Varying a nanobody against a bacterial SnoaL-like protein

A glutamate stands out from a loop of the target, a bacterial SnoaL-like domain-containing protein, offering hydrogen bonds through both its side chain and its backbone beside a patch of nonpolar residues. The structures and mutational effects described here all came from computation, and none was measured in the laboratory.

Target sequence: MSLALPHAISDYFAISNGADIANVKHCFTADAVVTDEGKTHKGHAAIEAWQRAAQAAFDYSVEPVQFLTEGHRVTVTSNVVGNFPGSPIVLKHAFDLVGDKINTLEII

Starting nanobody: QLQLVESGGGLVQAGGSMRLSCAASRNYNILMMGWHRQAPGKQRELVAKIVRETTYYADSVKGRFTISRDNTKNTVYLQMNSLKVEDTAVYYCAALSFQEGGYYWGQGTQVTVSS

The two are predicted to dock like this:
Amino acid sequence: MSLALPHAISDYFAISNGADIANVKHCFTADAVVTDEGKTHKGHAAIEAWQRAAQAAFDYSVEPVQFLTEGHRVTVTSNVVGNFPGSPIVLKHAFDLVGDKINTLEII
Amino acid sequence: QLQLVESGGGLVQAGGSMRLSCAASRNYNILMMGWHRQAPGKQRELVAKIVRETTYYADSVKGRFTISRDNTKNTVYLQMNSLKVEDTAVYYCAALSFQEGGYYWGQGTQVTVSS
């Protein structure tokens, strides 16, 4: 399924689905912050480590199915399917953009 | 390492009610918590799960069981009403955390429904 997401957000989901994690620097601002499960990850190196840890833990895919844009905030609803019991799950990713890059991401 | 502790199991008569609790050892939002059960000779099956505020129930328990979460205590509950003999099983709490890199199980609590 293809959505008309902002390019940085599409690139993030490509990374989540197995594209090169080094591409984080191309879709996140240098001071970007990711909040996931109550923990924060600031800057490209921390965000890369967060993605590596998630991908090392599970084989999973993330399929965006809809989104809502309110100013600079884009909230994406996704299906997450993986090799964990209780799959699939639905997650929301709330992005704030600065220019053409992701400045904040909260997984809700 | 995330640890899960179940409580609330035991013996109950058919038609009765029971509430299971599962406390997680961490004080932050865990992505998914839920309950599985395993009857003797059967495979472990999903009973109910909660992801943030969204709930899911197996068809066999829908309308009778309610999952809920108390985020202030990092605790998930399973309220089981209108219990049937076929609900007899070991009930396992489970949690998924991408931050902790795993899917975690509690030790299980026995629920026995007598006729």

Residues are numbered sequentially along each chain, not by an antibody scheme. In the starting model, the binder's CDR1 and CDR3 loops met that glutamate, E37. CDR3 also covered target F58, F84 and P85, while CDR2 lay against target I89 and I108. Each design was made from, and compared with, the best one so far, called the reference.

The first design combined K49T, V51W and Q99Y. In CDR2, K49 had hydrogen-bonded to the backbone of target G86 and P88, and V51 had touched target I89. In CDR3, Q99 had bonded to target D36, E37 and H41. Together, the mutations lowered the predicted affinity. No reliable binding arrangement emerged, and no single change could be blamed.

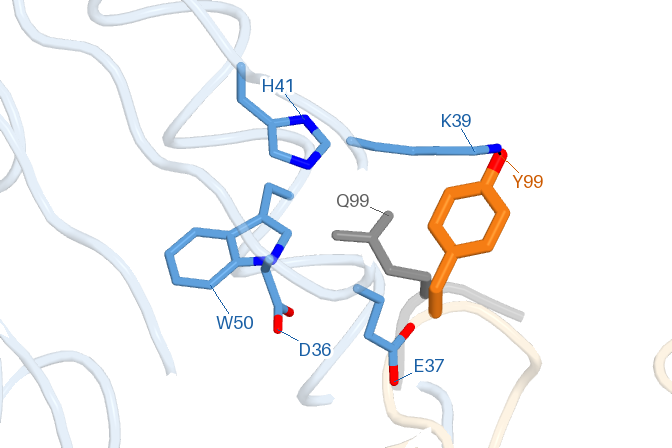
Q99Y is shown near target D36, E37 and H41, with the old side chain gray, the new one orange and the target's residues blue. The close-ups each come from a single predicted structure, whose polar contacts are dashed; the text counts only contacts that most of the models share.

R52L replaced a CDR2 arginine that bonded to the backbone of target I107 and rested on I108. In this variant, the modelled association was weaker than in the reference. The binder's position was uncertain, but leucine may have fitted too poorly to repay the lost hydrogen bond.

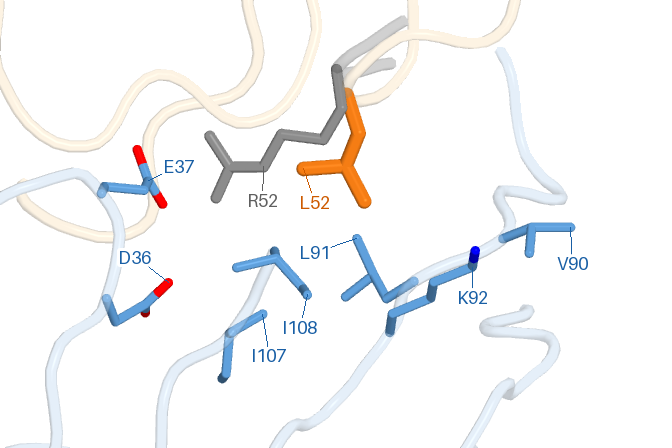
R52L is laid onto the earlier design's pose, near target I107 and I108.

Q99S, G102L and Y103D all fell in CDR3. Q99 had bonded to target D36, E37 and H41, G102 had grazed target F58, and Y103 had lain on target P85 and bonded to its backbone. With these mutations, the nanobody was expected to bind worse. It could not be placed reliably, leaving their separate effects unknown.

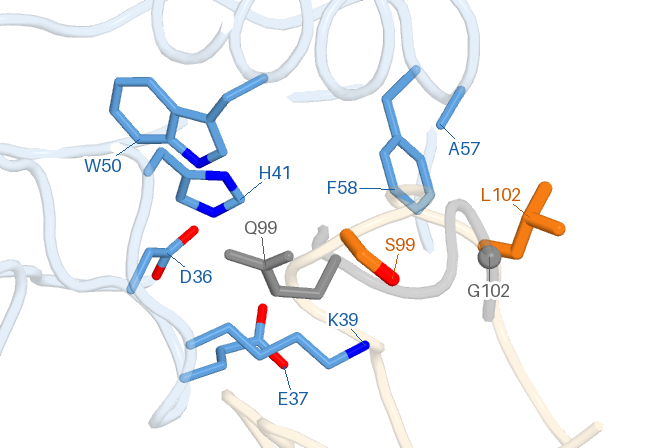
Q99S and G102L are laid onto the earlier design's pose, near target D36, E37 and F58.

R52W put tryptophan in place of the arginine beside target I107 and I108. The prediction for this variant was poorer binding. Its contacts were unresolved, though the large, rigid ring may have been hard to accommodate against that strand.

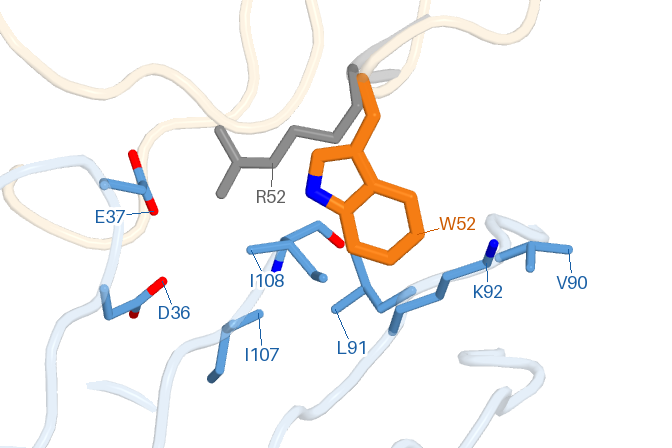
R52W is overlaid on the earlier design's pose, near target K92, I107 and I108.

S97N altered a CDR3 serine that hydrogen-bonded to target E37. With it introduced, the computed affinity fell. No trustworthy complex resulted. Asparagine can also donate hydrogen bonds, so its extra length may have been the problem.

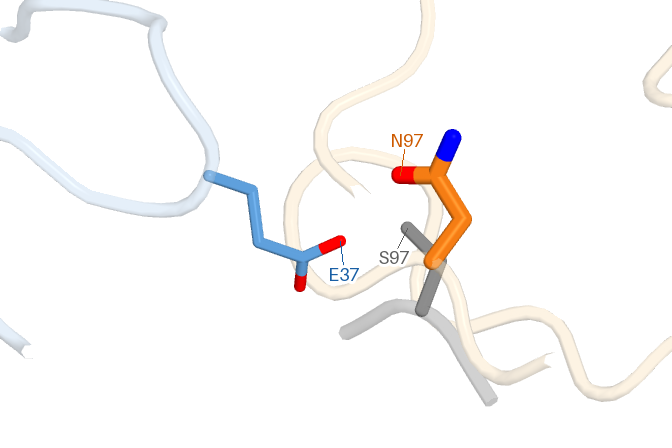
S97N is laid onto the earlier design's pose beside target E37.

L31V, M32Y and R52K came together. In CDR1, L31 had touched target E37, I89 and L91, and M32 had touched I89, while R52 had met target I107 and I108. Introduced into the binder, the trio compromised the predicted affinity. Lysine preserved the positive charge, but without a dependable structure the cause stayed open.

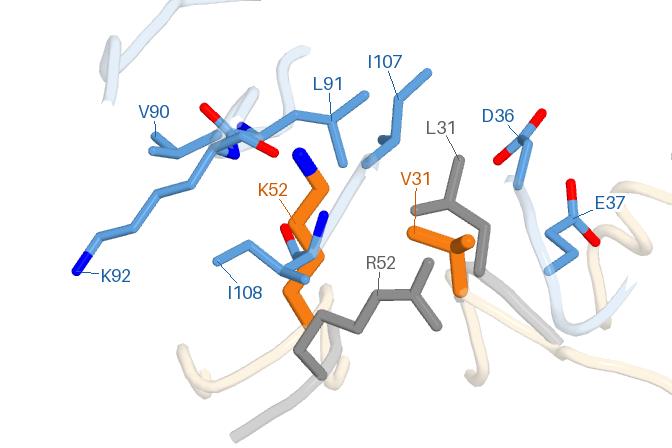
R52K and L31V are overlaid on the earlier design's pose, near target E37, L91 and I108.

K49H exchanged the lysine that bonded to the backbone of target G86 and P88. In this variant, the modelled association was far stronger, and it became the reference. H49 rested against G86 without those hydrogen bonds, and binder L31 left target I89. These contacts hardly explain so large a gain, though a compact, mostly neutral ring may cost less to bury than a charged lysine.

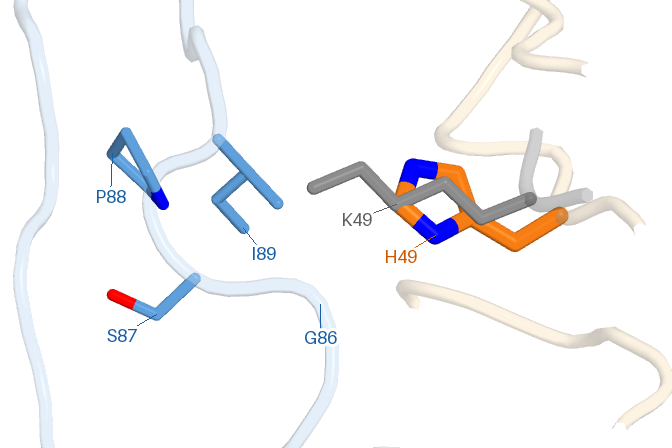
K49H is shown with target G86, P88 and I89.

Y28D, R52S and Y103W followed. In the new reference, binder Y28 touched target K39 and Y103 touched target P85, while R52 formed a salt bridge with target D36 besides meeting I107 and I108. With these mutations made, the nanobody was expected to bind far worse. No convincing placement was found, so the loss could not be traced to any one of them.

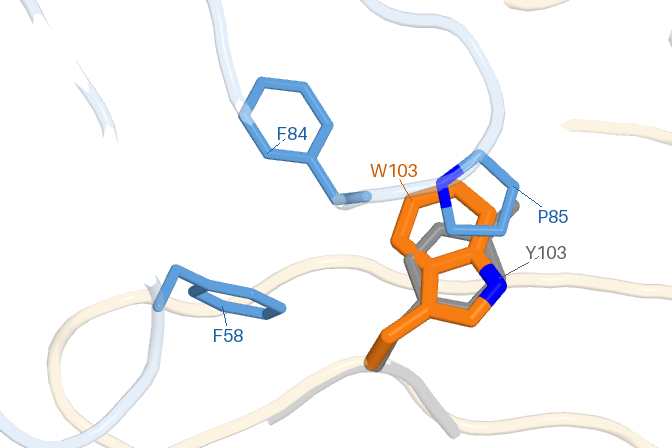
Y103W is shown with target F58, F84 and P85.

N29G, R52V and F98L changed a residue in each CDR. N29 had leaned on target E37, and R52 had engaged target D36, I107 and I108. F98 had touched target A54 and F58 while its backbone bonded to E37. This variant was predicted to bind better and became the reference. G29 made a backbone-to-backbone hydrogen bond with E37, V52 stayed on I108, and L98 kept its bond to E37 while lying against target F58 and Y60. Elsewhere, binder T54 reached target V90, E100 formed a salt bridge with target K39, Q99 traded K39 for target W50, and H49 left target G86. Smaller side chains may have let the loops settle closer, but no mutation was tested alone.

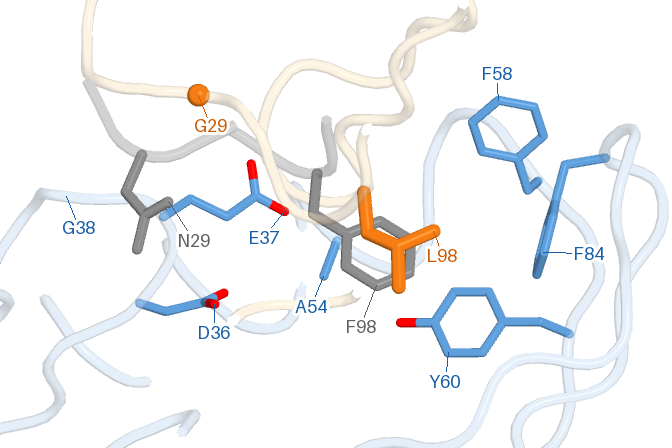
F98L and N29G are shown with target E37, F58 and Y60.

G29Y replaced the glycine whose backbone bonded to target E37. With it introduced, the computed affinity fell sharply. Y29 touched E37 but lost the backbone bond, while binder Y28 and L31 parted from target K39 and L91, respectively. The ring probably prevented the close approach that glycine allowed.

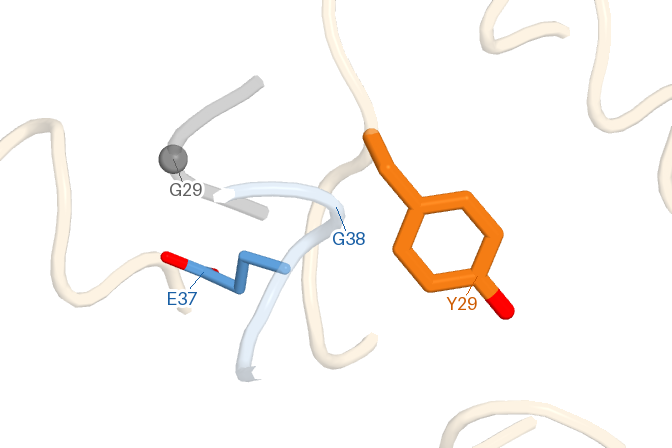
G29Y is shown near target E37 and G38, with the old binder laid onto the new pose.

L96W changed a CDR3 leucine nestled against target F58 and F84. Introduced into the binder, it severely compromised the predicted affinity. The complex could not be modelled with confidence, but tryptophan was plausibly too large for the space beside these rings.

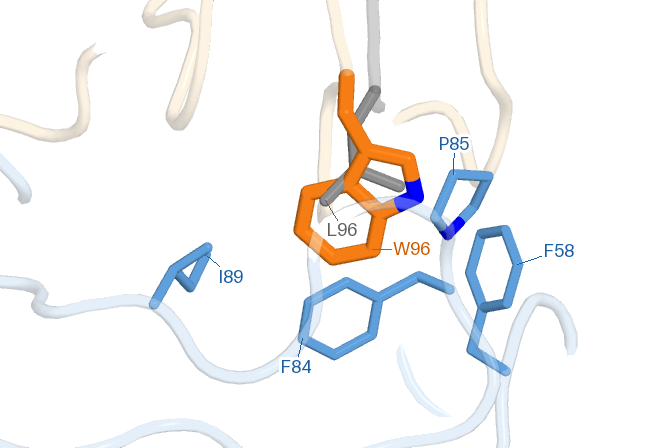
L96W is shown with target F58, F84 and I89.

L98Y replaced the leucine lying against target F58 and Y60. In this variant, the modelled association was far weaker than in the reference. Y98 bonded to target D36 and touched E37 and F58, but it left Y60, and the backbones of both Y98 and binder Q99 lost their bonds to E37. Added nonpolar contacts elsewhere apparently could not make up for that anchoring.

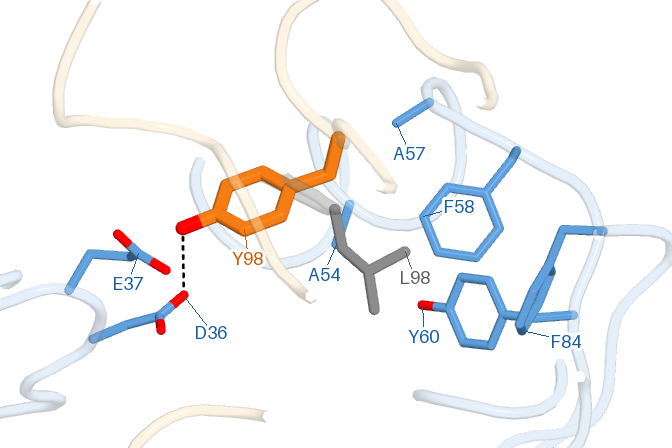
L98Y is shown with target D36, E37, F58 and Y60.

Y28W, V52M and T54M enlarged residues that touched target K39, I108 and V90, respectively. With these mutations, the nanobody was expected to bind worse. Each new side chain kept its partner, M54 also reached target L91, and binder L31 regained target I89, but framework W105 left target P85. The added bulk may have shifted the binder, though the contacts give no clear explanation.

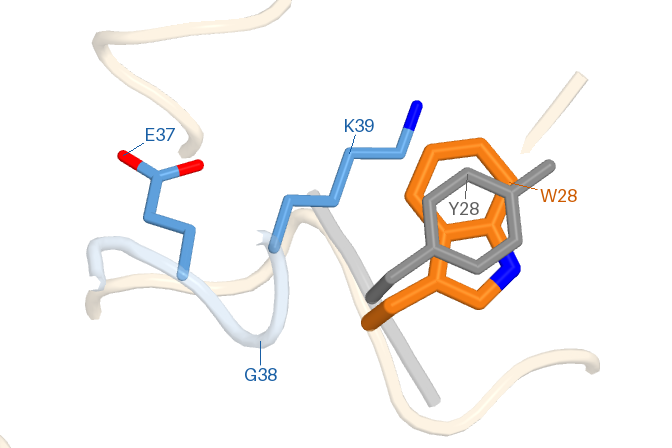
Y28W is shown with target E37, G38 and K39.

L96T put threonine where leucine met target F58 and F84. The prediction for this variant was far poorer binding, with no well-defined complex. A short, polar side chain probably covered the rings badly. Taken with L96W, this suggested a need for both moderate size and nonpolar character.

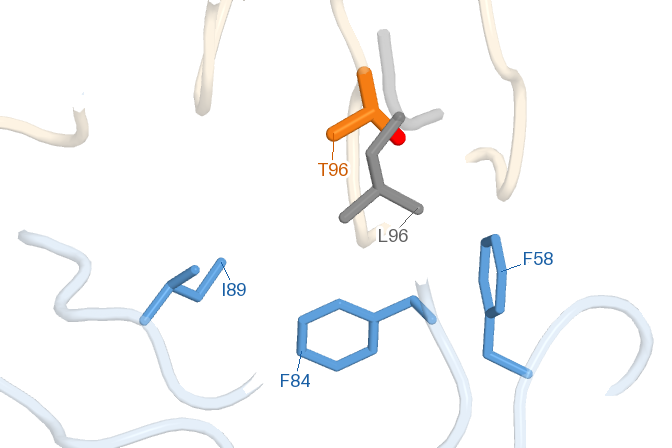
L96T is shown with target F58, F84 and I89.

Q99N shortened a glutamine that now touched target E37 and W50 and bonded to E37 through its backbone. With it introduced, the computed affinity rose, and the design became the reference. N99 kept the backbone bond and added a hydrogen bond to target D36, while binder L98 reached target A54. The shorter side chain seemingly held its amide at a better distance from the aspartate.

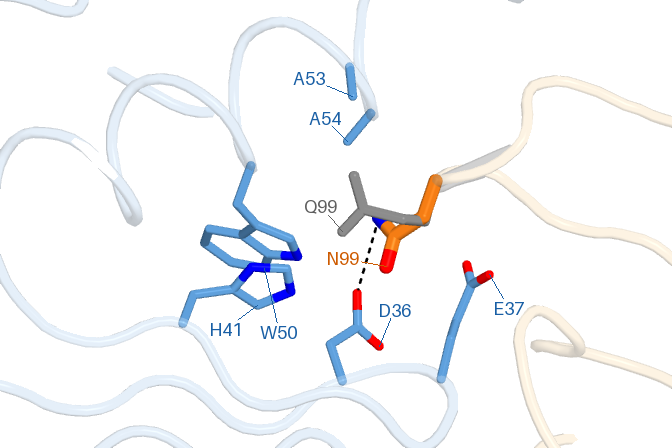
Q99N is shown with target D36, E37 and W50.

L31M altered the CDR1 leucine resting on target E37 and L91. Introduced into the binder, it greatly reduced the predicted affinity. M31 kept both contacts, and its backbone bonded to E37. Despite further gains in CDR3, binder G29 lost its bond to E37, T54 left target V90 and L98 left target Y60. The longer side chain may have nudged the loops out of their fit.

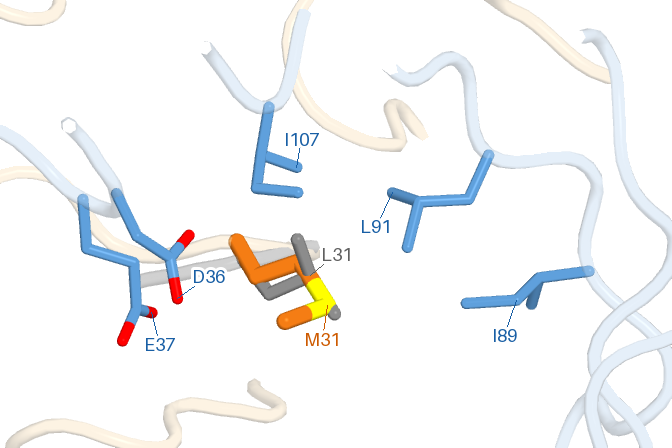
L31M is shown with target E37, I89 and L91.

The best design overall carried N29G, K49H, R52V, F98L and Q99N. It was predicted to bind far better than the start, with a confidently modelled interface.

Final sequence: QLQLVESGGGLVQAGGSMRLSCAASRNYGILMMGWHRQAPGKQRELVAHIVVETTYYADSVKGRFTISRDNTKNTVYLQMNSLKVEDTAVYYCAALSLNEGGYYWGQGTQVTVSS

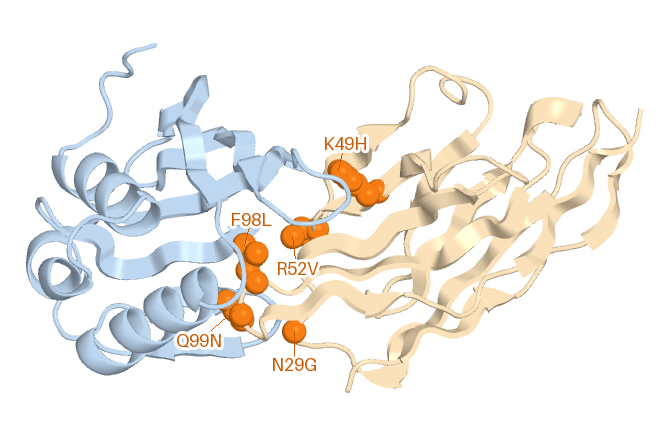
The whole final complex is shown with the target pale blue, the binder pale orange and the side chains that differ from the start as orange spheres.

Against this target, the predictions favored surrounding E37 with hydrogen bonds from binder S97 and the backbones of G29, L98 and N99. That meant glycine at 29, a small hydroxyl at 97 and a short amide at 99 to meet target D36, with binder E100 pairing with target K39. They favored leucines at 96 and 98 against the target's aromatic patch of F58, Y60 and F84, and another at 31 against target L91. In CDR2, histidine was strongly preferred to lysine at 49 and joined V51 on target I89, while valine served at 52 in the company of G29 and L98. The binder's aromatic Y103 and W105 covered target P85.

The predictions argued against tyrosine at binder positions 29 and 98, methionine at 31, leucine or tryptophan at 52, asparagine at 97, and either a bulky ring or a small polar residue at 96. Extra contacts did not pay when they came at the expense of the existing backbone bonds to target E37.